# Reading a minibinder interface on a DUF7674 protein, one mutant at a time

The target, a DUF7674 domain-containing protein from Rhizobium: MSKDKTNQSSFEFDRSNMFEPLLEADPSFCGMWESFKRTYESDDDELPNYIALAELARHLVQNLETGNTNRFSAVFDVVERWHLTGDPYVKETATIGLLEDLQNTRLHRNTRPEDFLSWLQPETRIWWVKVQEFWTTGKLIR

The starting binder, an 82-residue minibinder: SEERRELVKLLKKLDGLVNADMKHAIWLGDSKKLEKAIDAAKEVLDEAEKYPPELPKQIAYLKGAIETSEAAHDILVAAEAA

The predicted pose of the binder on its target:
């Protein structure tokens, strides 16, 4: 099989490495990531990345609410790369794991989900809208 | 502690149900798959809540994920009926 048009196994990110660039983009998440690993690490089982994405969403909303957004450009560059070059697991979890959680109004006290919009790059913006449309109109996300 | 380790096992199972199975079912648009995952997740949550509340923020998040999935189930059922 030719690699030039049908290579679907050549992904930059999979579940084992997806957080590496995120931690470089926002070192303030490193403590929560290390705590997550200590809590959930076990023999031969893969880490439950959906839980880490929930922690990341809470972290980002807290930073949004306190005005601590200096790393957001770098963070959302990583999220864009997850959507563009992640494997199917990374693409799914970036959208339904992270973006859905950022839209959860229960996480916001003095901010709104819409306050993230200026940070979203083009591919992330597409999937943000698809999540939003599912909730408002019932249109399937994919 | 032994109780904490057992709770972590239940929370990993619940994460698989609420964050993998439920979210994947929503991603697919499959209301029957979602209903089955919700029912299973409620059983695991009931079991997890019998333990001391050592990870209360995680339990609260997972409860919210079940509620979100129930709302999504209503959306999917309505879409299928149309």
């Amino acid at each position: 099989m030719s690699k030039d048009k049908t290579n679907q196994s050549s992904f930059e990110f999979d579940r084992s490495n997806m957080f590496e660039p995120l931690l470089e983009a926002d070192p303030s998440f490193c403590g929560m990531w290390e705590s997550f690993k200590r809590t959930y690490e076990s023999d031969d089982d893969e880490l439950p990345n959906y839980i880490a994405l929930a922690e990341l969403a809470r972290h980002l909303v807290q930073n949004l609410e306190t005005g601590n957004t200096n790393r957001f450009s770098a963070v959302f560059d990583v999220v864009e790369r997850w959507h563009l070059t992640g494997d199917p697991y990374v693409k799914e979890t970036a959208t339904i794991g992270l973006l859905e959680d950022l839209q959860n109004t229960r996480l916001h006290r003095n901010t709104r989900p819409e306050d993230f919009l200026s940070w979203l790059q083009p591919e992330t913006r597409i999937w943000w809208v698809k999540v939003q449309e599912f909730w408002t109109t019932g249109k399937l996300i994919r | 502690s032994e109780e904490r380790r057992e709770l972590v096992k239940l929370l990993k199972k619940l994460d698989g149900l609420v964050n993998a199975d439920m979210k994947h079912a929503i991603w697919l648009g499959d209301s029957k798959k979602l209903e089955k995952a919700i029912d299973a997740a409620k059983e695991v949550l009931d079991e997890a809540e019998k333990y001391p509340p050592e990870l209360p923020k995680q339990i609260a998040y997972l409860k919210g994920a079940i509620e979100t999935s129930e709302a999504a189930h209503d959306i999917l059922v309505a879409a299928e009926a149309a």

Everything below is modelled: the structures are predictions, and each effect on binding comes from a computed interface score, with no experiment behind it. Whether any of these designs really binds is unknown.

The target's site mixes greasy and charged surface. Y40, Y50, I96, W127, F134 and W135 offer aromatic or aliphatic contacts, while D45, E55, E92, E100 and D101 supply negative charge. R58, R106 and R142 add some positive charge. The binder covered this with its helices 1 and 3. In helix 1, K23 reached the acids and W27 sat among E92, T95, W127 and I141; in helix 3, A72, I75 and L76 lay against F134, with A72 and I75 also touching W135.

Each mutant was built on the working design, meaning the best one so far, and compared with it.

## 1. K23W

If I had to sum up the prediction for K23W in a word, it'd be worse. The binder's K23, in helix 1, had packed against the target's Y50 and I96, hydrogen-bonded to the backbone of I96, and formed salt bridges with E100 and D101. W23 kept contact with I96 and E100 only. The likely reason is that tryptophan has no positive charge to offer two acids. The starting design stayed the working design.

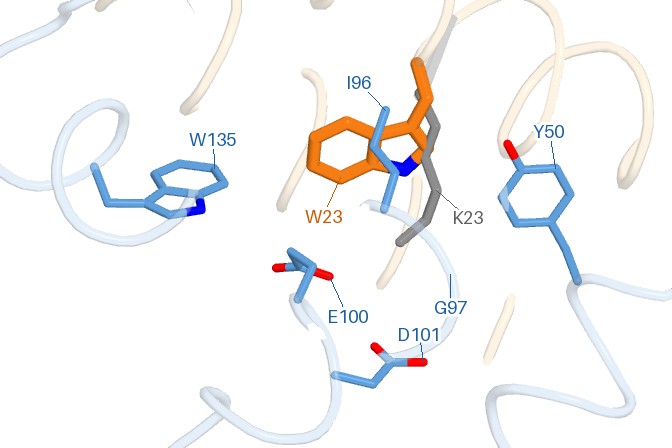
Close-up of K23W, with the old side chain in gray, the new one in orange and target residues including Y50, I96, E100 and D101 in blue. The close-ups each come from a single predicted structure, whose polar contacts are dashed; the text follows the consensus of the predictions, so the two can differ.

## 2. I26M

The I26M variant's predicted affinity for the target increased. I26, in the binder's helix 1, had touched the target's F134. M26 instead lay against I96, E100 and W135. Methionine is longer and more flexible than isoleucine yet still nonpolar, which probably helped it suit this mostly greasy spot. Nearby, the binder's D15 gained a hydrogen bond to the target's Y40, so the side chain at 26 may not deserve all the credit. I26M was carried forward into the working design.

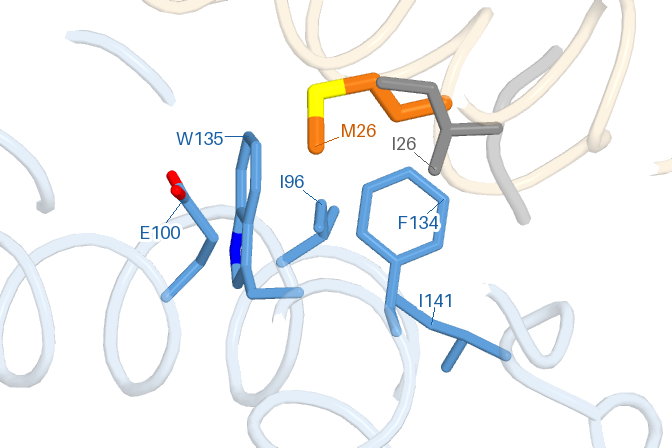
Close-up of I26M beside the target's I96, E100, F134 and W135.

## 3. K23L

The K23L variant's affinity probably sinks below that of the working design. This was position 23 again, now with M26 in place. The lysine's salt bridges with the target's E100 and D101 disappeared, and L23 made only marginal contact with E92 and I96. Leucine is greasy but uncharged, so losing the charge pairing is again a plausible cause. The whole predicted pose also shifted, however, so the side chain can't be judged in isolation. The substitution was dropped.

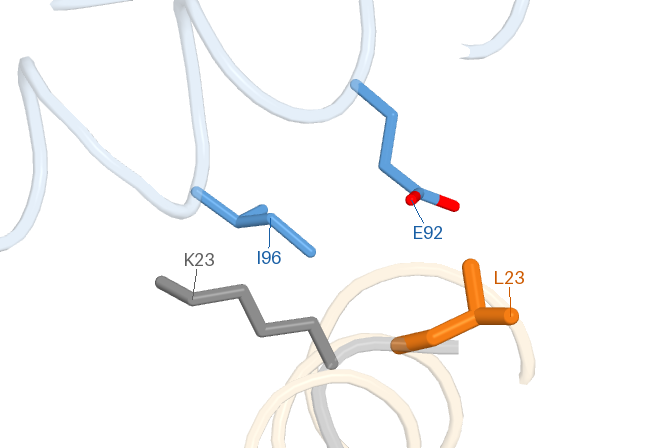
Close-up of K23L near the target's E92 and I96, with the old binder laid onto the new pose.

## 4. M26R

With M26R applied, binding to the target is presumably reduced. The binder's new R26 still packed against the target's I96 and W135, and it gained a salt bridge with E100. At the same time, the binder's K23 lost its own salt bridge with E100. One reading is that the arginine merely took over a charge pairing that already existed, while giving up a nonpolar side chain. M26 stayed.

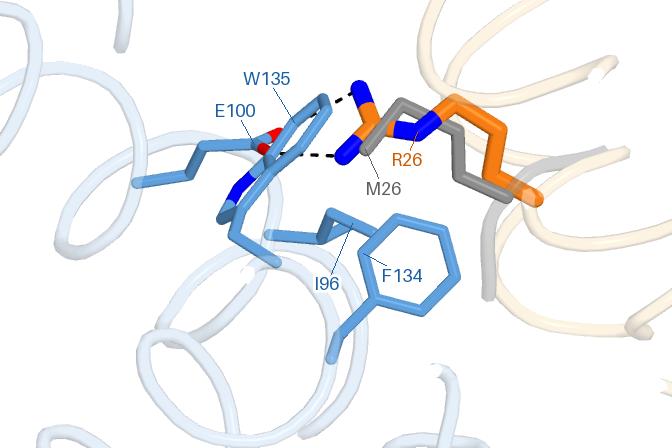
Close-up of M26R beside the target's I96, E100, F134 and W135.

## 5. A79M

If I had to sum up the prediction for A79M in a word, it'd be worse, and by a large margin. A79, in the binder's helix 3, had made a small contact with the target's L140. M79 touched G138 instead. Over in helix 1, D15 lost its hydrogen bond to the target's Y40, and N19 lost its contacts with I51 and A54. Methionine is much bulkier than alanine, so crowding may have disturbed the fit. The working design kept A79.

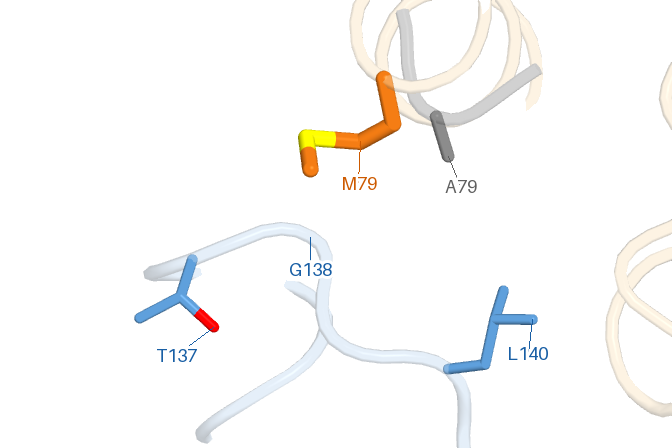
Close-up of A79M beside the target's T137, G138 and L140.

## 6. D15H

The D15H variant's affinity for the target increased, according to the prediction. D15, in the binder's helix 1, had hydrogen-bonded to the target's Y40 and packed against I51, and H15 did both as well. The differences lay elsewhere: the binder's K13 and K57 gained salt bridges with the target's D45 and E55. Removing a negative charge from a binder facing several acids is a reasonable explanation, though not a proven one. D15H joined I26M in the working design.

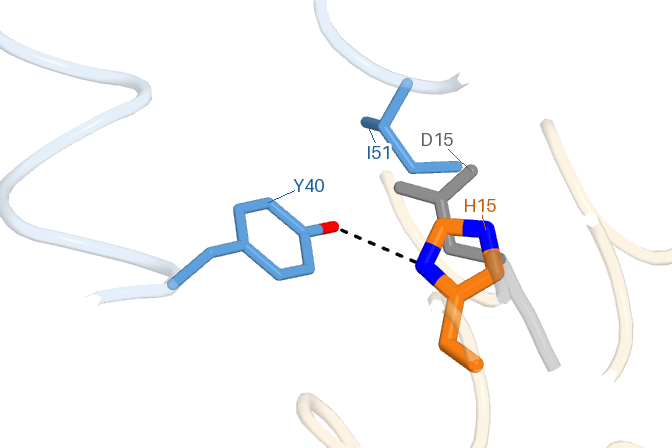
Close-up of D15H beside the target's Y40 and I51.

## 7. K12Y

The K12Y variant's affinity probably stays level with that of the working design. K12, in the binder's helix 1, packed against the target's T39 and Y40, and Y12 touched the same two residues. Both side chains are long enough to lie along that surface, which fits the flat result. With nothing gained, K12 was kept.

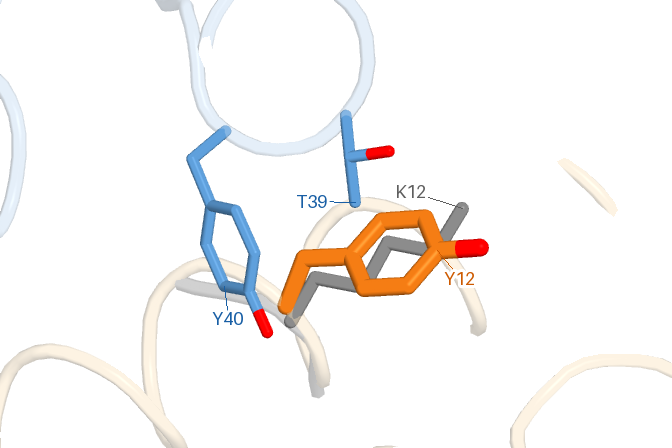
Close-up of K12Y beside the target's T39 and Y40.

## 8. M26R

With M26R applied, now alongside H15, binding to the target is presumably maintained. As before, R26 packed against the target's I96 and W135 and formed a salt bridge with E100. This time the binder's K23 lost its salt bridge with D101. The pattern again looks like one charge pairing traded for another. The contacts don't explain why the same substitution was predicted worse before H15 was present and level afterwards. M26 was retained.

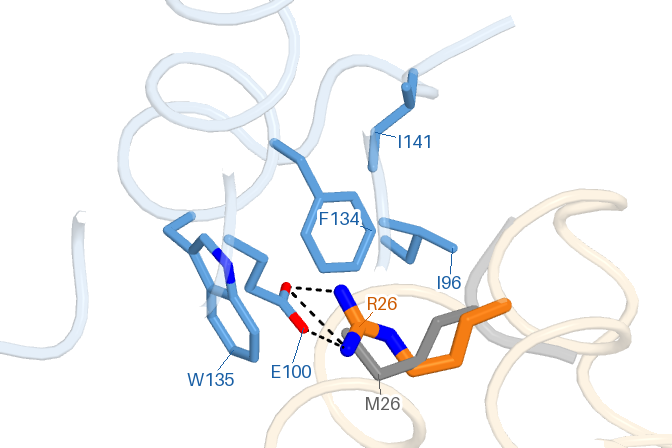
Close-up of M26R in the design carrying H15, beside the target's I96, E100, F134 and W135.

## 9. K57E

If I had to sum up the prediction for K57E in a word, it'd be neutral. K57, in the binder's helix 3, had formed a salt bridge with the target's E55. E57, carrying the same charge as E55, made no steady contact with the target. The binder's Y61 also let go of E55 and R58 but picked up A54. A lone salt bridge at the surface often contributes little, and that may be so here. K57 stayed.

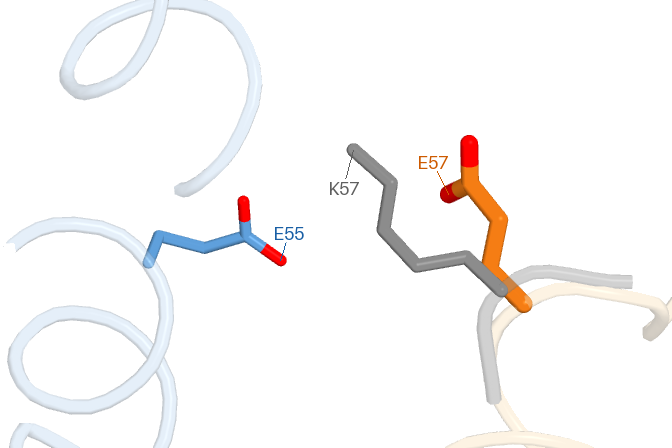
Close-up of K57E beside the target's E55.

## 10. L28Q

The L28Q variant's affinity for the target was maintained, as far as the model can tell. L28, in the binder's helix 1, had only grazed the target's R142, and Q28 made no steady contact at all. A side chain that does so little at the interface probably has little to lose when it turns polar. The working design was unchanged.

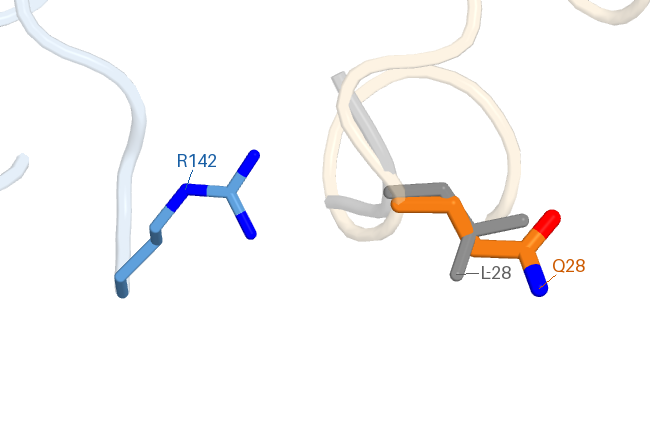
Close-up of L28Q beside the target's R142.

## 11. K23F

The K23F variant's affinity probably stays level with that of the working design. F23 gave up the lysine's salt bridges with the target's E100 and D101 and its hydrogen bond to the backbone of I96. Unlike W23 and L23, though, it kept the packing on both Y50 and I96. Greasy, aromatic contact there may have made up for the lost charge. K23 was kept.

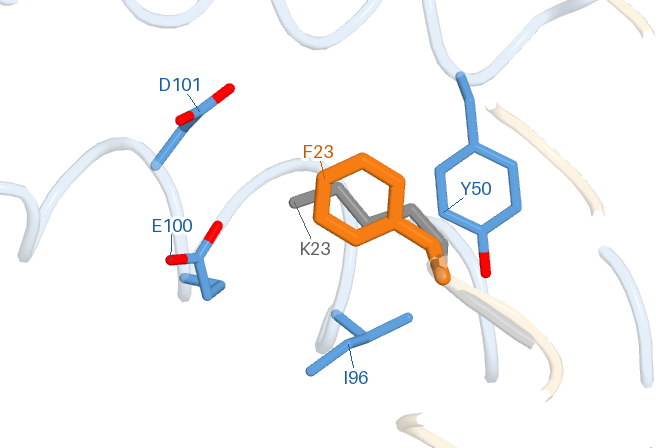
Close-up of K23F beside the target's Y50, I96, E100 and D101.

## 12. K13F

With K13F applied, binding to the target is presumably maintained. K13, in the binder's helix 1, had paired with the target's D45 through a salt bridge, whereas F13 found no steady partner. As with K57, the prediction seemed to place little weight on a single charge pair at the edge of the site. K13 remained.

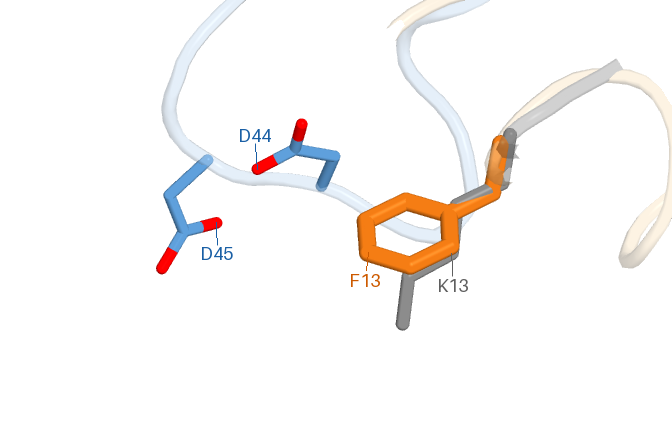
Close-up of K13F beside the target's D44 and D45.

## 13. E67A

If I had to sum up the prediction for E67A in a word, it'd be neutral. E67, in the binder's helix 3, had formed a salt bridge with the target's R106. The short, uncharged A67 could only brush against that arginine. Here too, one salt bridge appeared expendable. The working design kept E67.

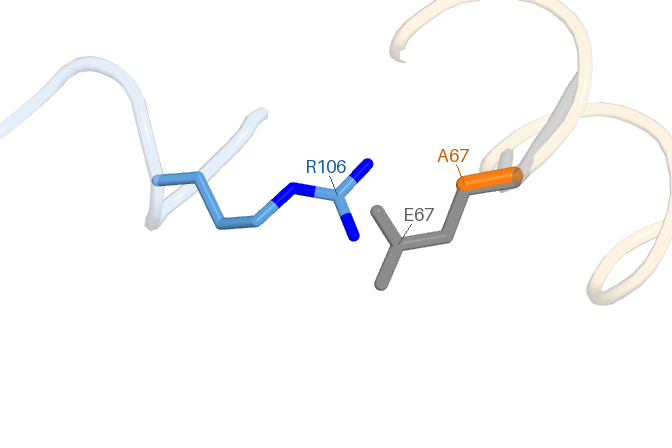
Close-up of E67A beside the target's R106.

## 14. A20I

The A20I variant's predicted affinity for the target decreased sharply. A20, in the binder's helix 1, had sat close to the target's Y50 with hardly any contact. I20 packed against P48 instead, while M26 lost its contact with I96 and W27 lost R142. The extra bulk probably pushed against a close-fitting part of the interface. A20 stayed.

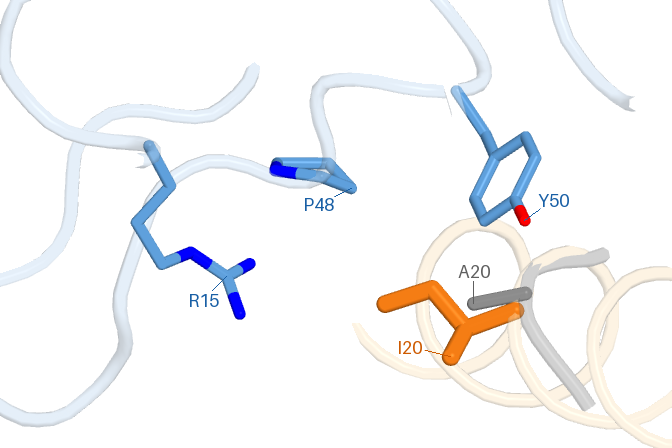
Close-up of A20I beside the target's R15, P48 and Y50.

## 15. A72L

The A72L variant's affinity probably stays level with that of the working design. A72, in the binder's helix 3, packed against the target's F134 and W135, and so did L72. The binder's M26 moved its contact from W135 to F134, and I75 lost F134. Leucine's extra greasy surface suits the aromatics, but these neighboring losses may have offset it. A72 was kept.

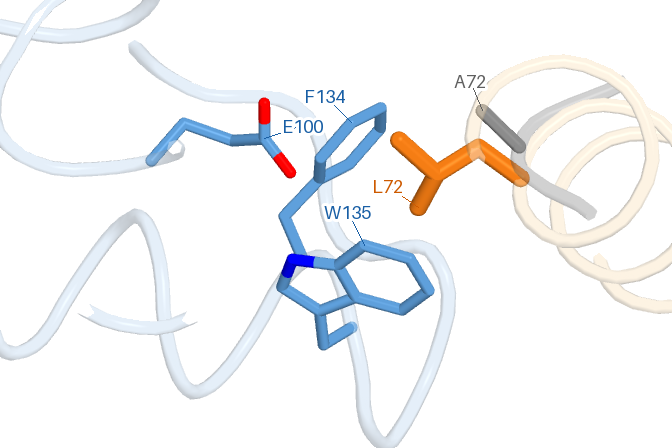
Close-up of A72L beside the target's E100, F134 and W135.

## 16. K12P

With K12P applied, binding to the target is presumably maintained. P12 still packed against the target's T39 and Y40, as K12 and Y12 had. Proline is usually a poor fit within a helix, so the flat result deserves some caution, and the contacts give no sign of a penalty. K12 stayed.

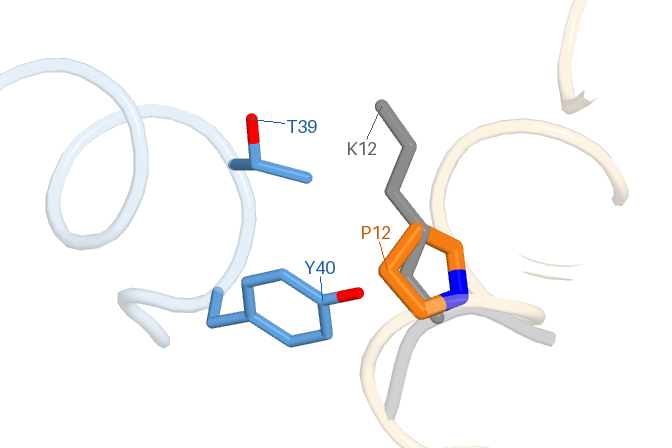
Close-up of K12P beside the target's T39 and Y40.

## 17. A72Q

If I had to sum up the prediction for A72Q in a word, it'd be worse. Q72 still touched the target's F134 and W135 and even added a hydrogen bond to E100. Meanwhile, the binder's H15 lost its contacts with Y40 and I51, and K13 lost its salt bridge with D45. A polar side chain against two aromatics is probably a weaker match than alanine or leucine. A72 remained.

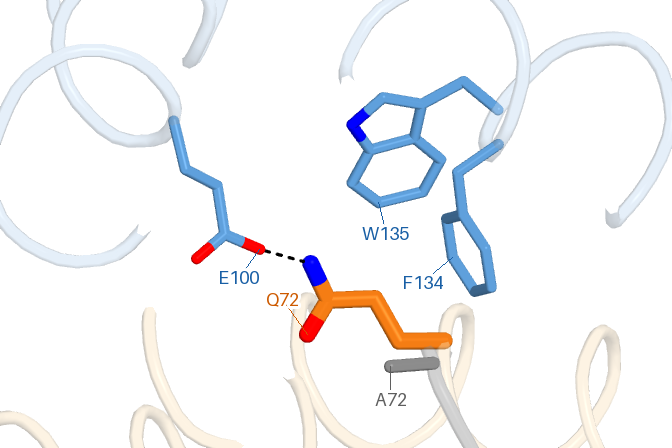
Close-up of A72Q beside the target's E100, F134 and W135.

## 18. H24K

The H24K variant's affinity for the target was maintained in the prediction. H24, in the binder's helix 1, had packed against the target's E92 and hydrogen-bonded to it. K24 kept the packing and formed a salt bridge in place of the hydrogen bond. Either side chain gives the acid a suitable partner, which would explain the tie. H24 was kept.

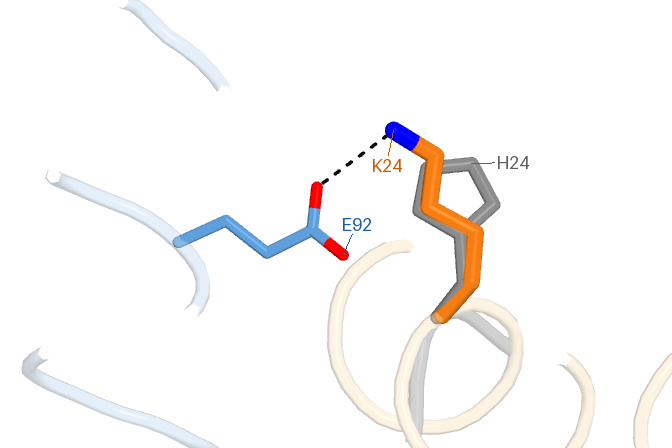
Close-up of H24K beside the target's E92.

## Where the design ended up

The overall best was the starting binder with I26M/D15H, predicted to bind far better than the start: SEERRELVKLLKKLHGLVNADMKHAMWLGDSKKLEKAIDAAKEVLDEAEKYPPELPKQIAYLKGAIETSEAAHDILVAAEAA

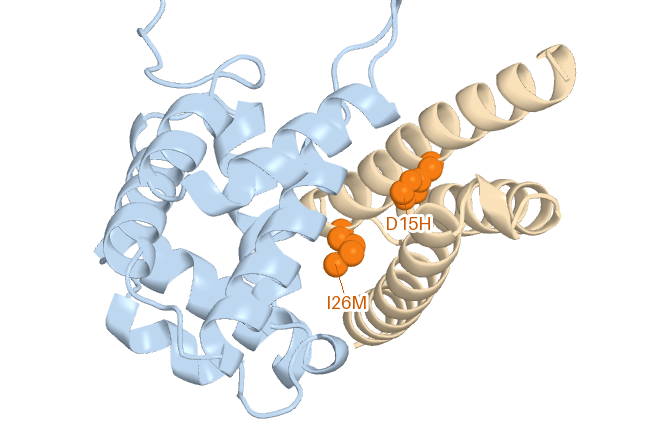
The whole final complex, with the target in pale blue, the binder in pale orange and the side chains that differ from the start as orange spheres.

## What this target wants from a binder

The predictions favor a nonpolar, flexible side chain at position 26, against the target's I96 and W135. Methionine was predicted better than isoleucine, while arginine came out worse or level depending on what was at 15. At 15, histidine was favored over aspartate, which fits a general preference for avoiding negative charge near the target's acids, though only one swap was tried.

Position 23 seems to need either lysine, which reaches E100 and D101, or phenylalanine, which holds on to Y50 and I96. Tryptophan and leucine did neither job fully. Position 72 should stay nonpolar against F134 and W135: alanine and leucine were level, glutamine worse.

The clearest thing to avoid is added bulk at 20 and 79, where alanine was strongly favored over the larger side chains tried. Positions 12, 13, 24, 28, 57 and 67 tolerated the changes made there, so single salt bridges at 13, 57 and 67 look optional. W27, T68, I75 and L76 also line the modelled interface, but they were never changed, so their importance is inferred from contacts alone.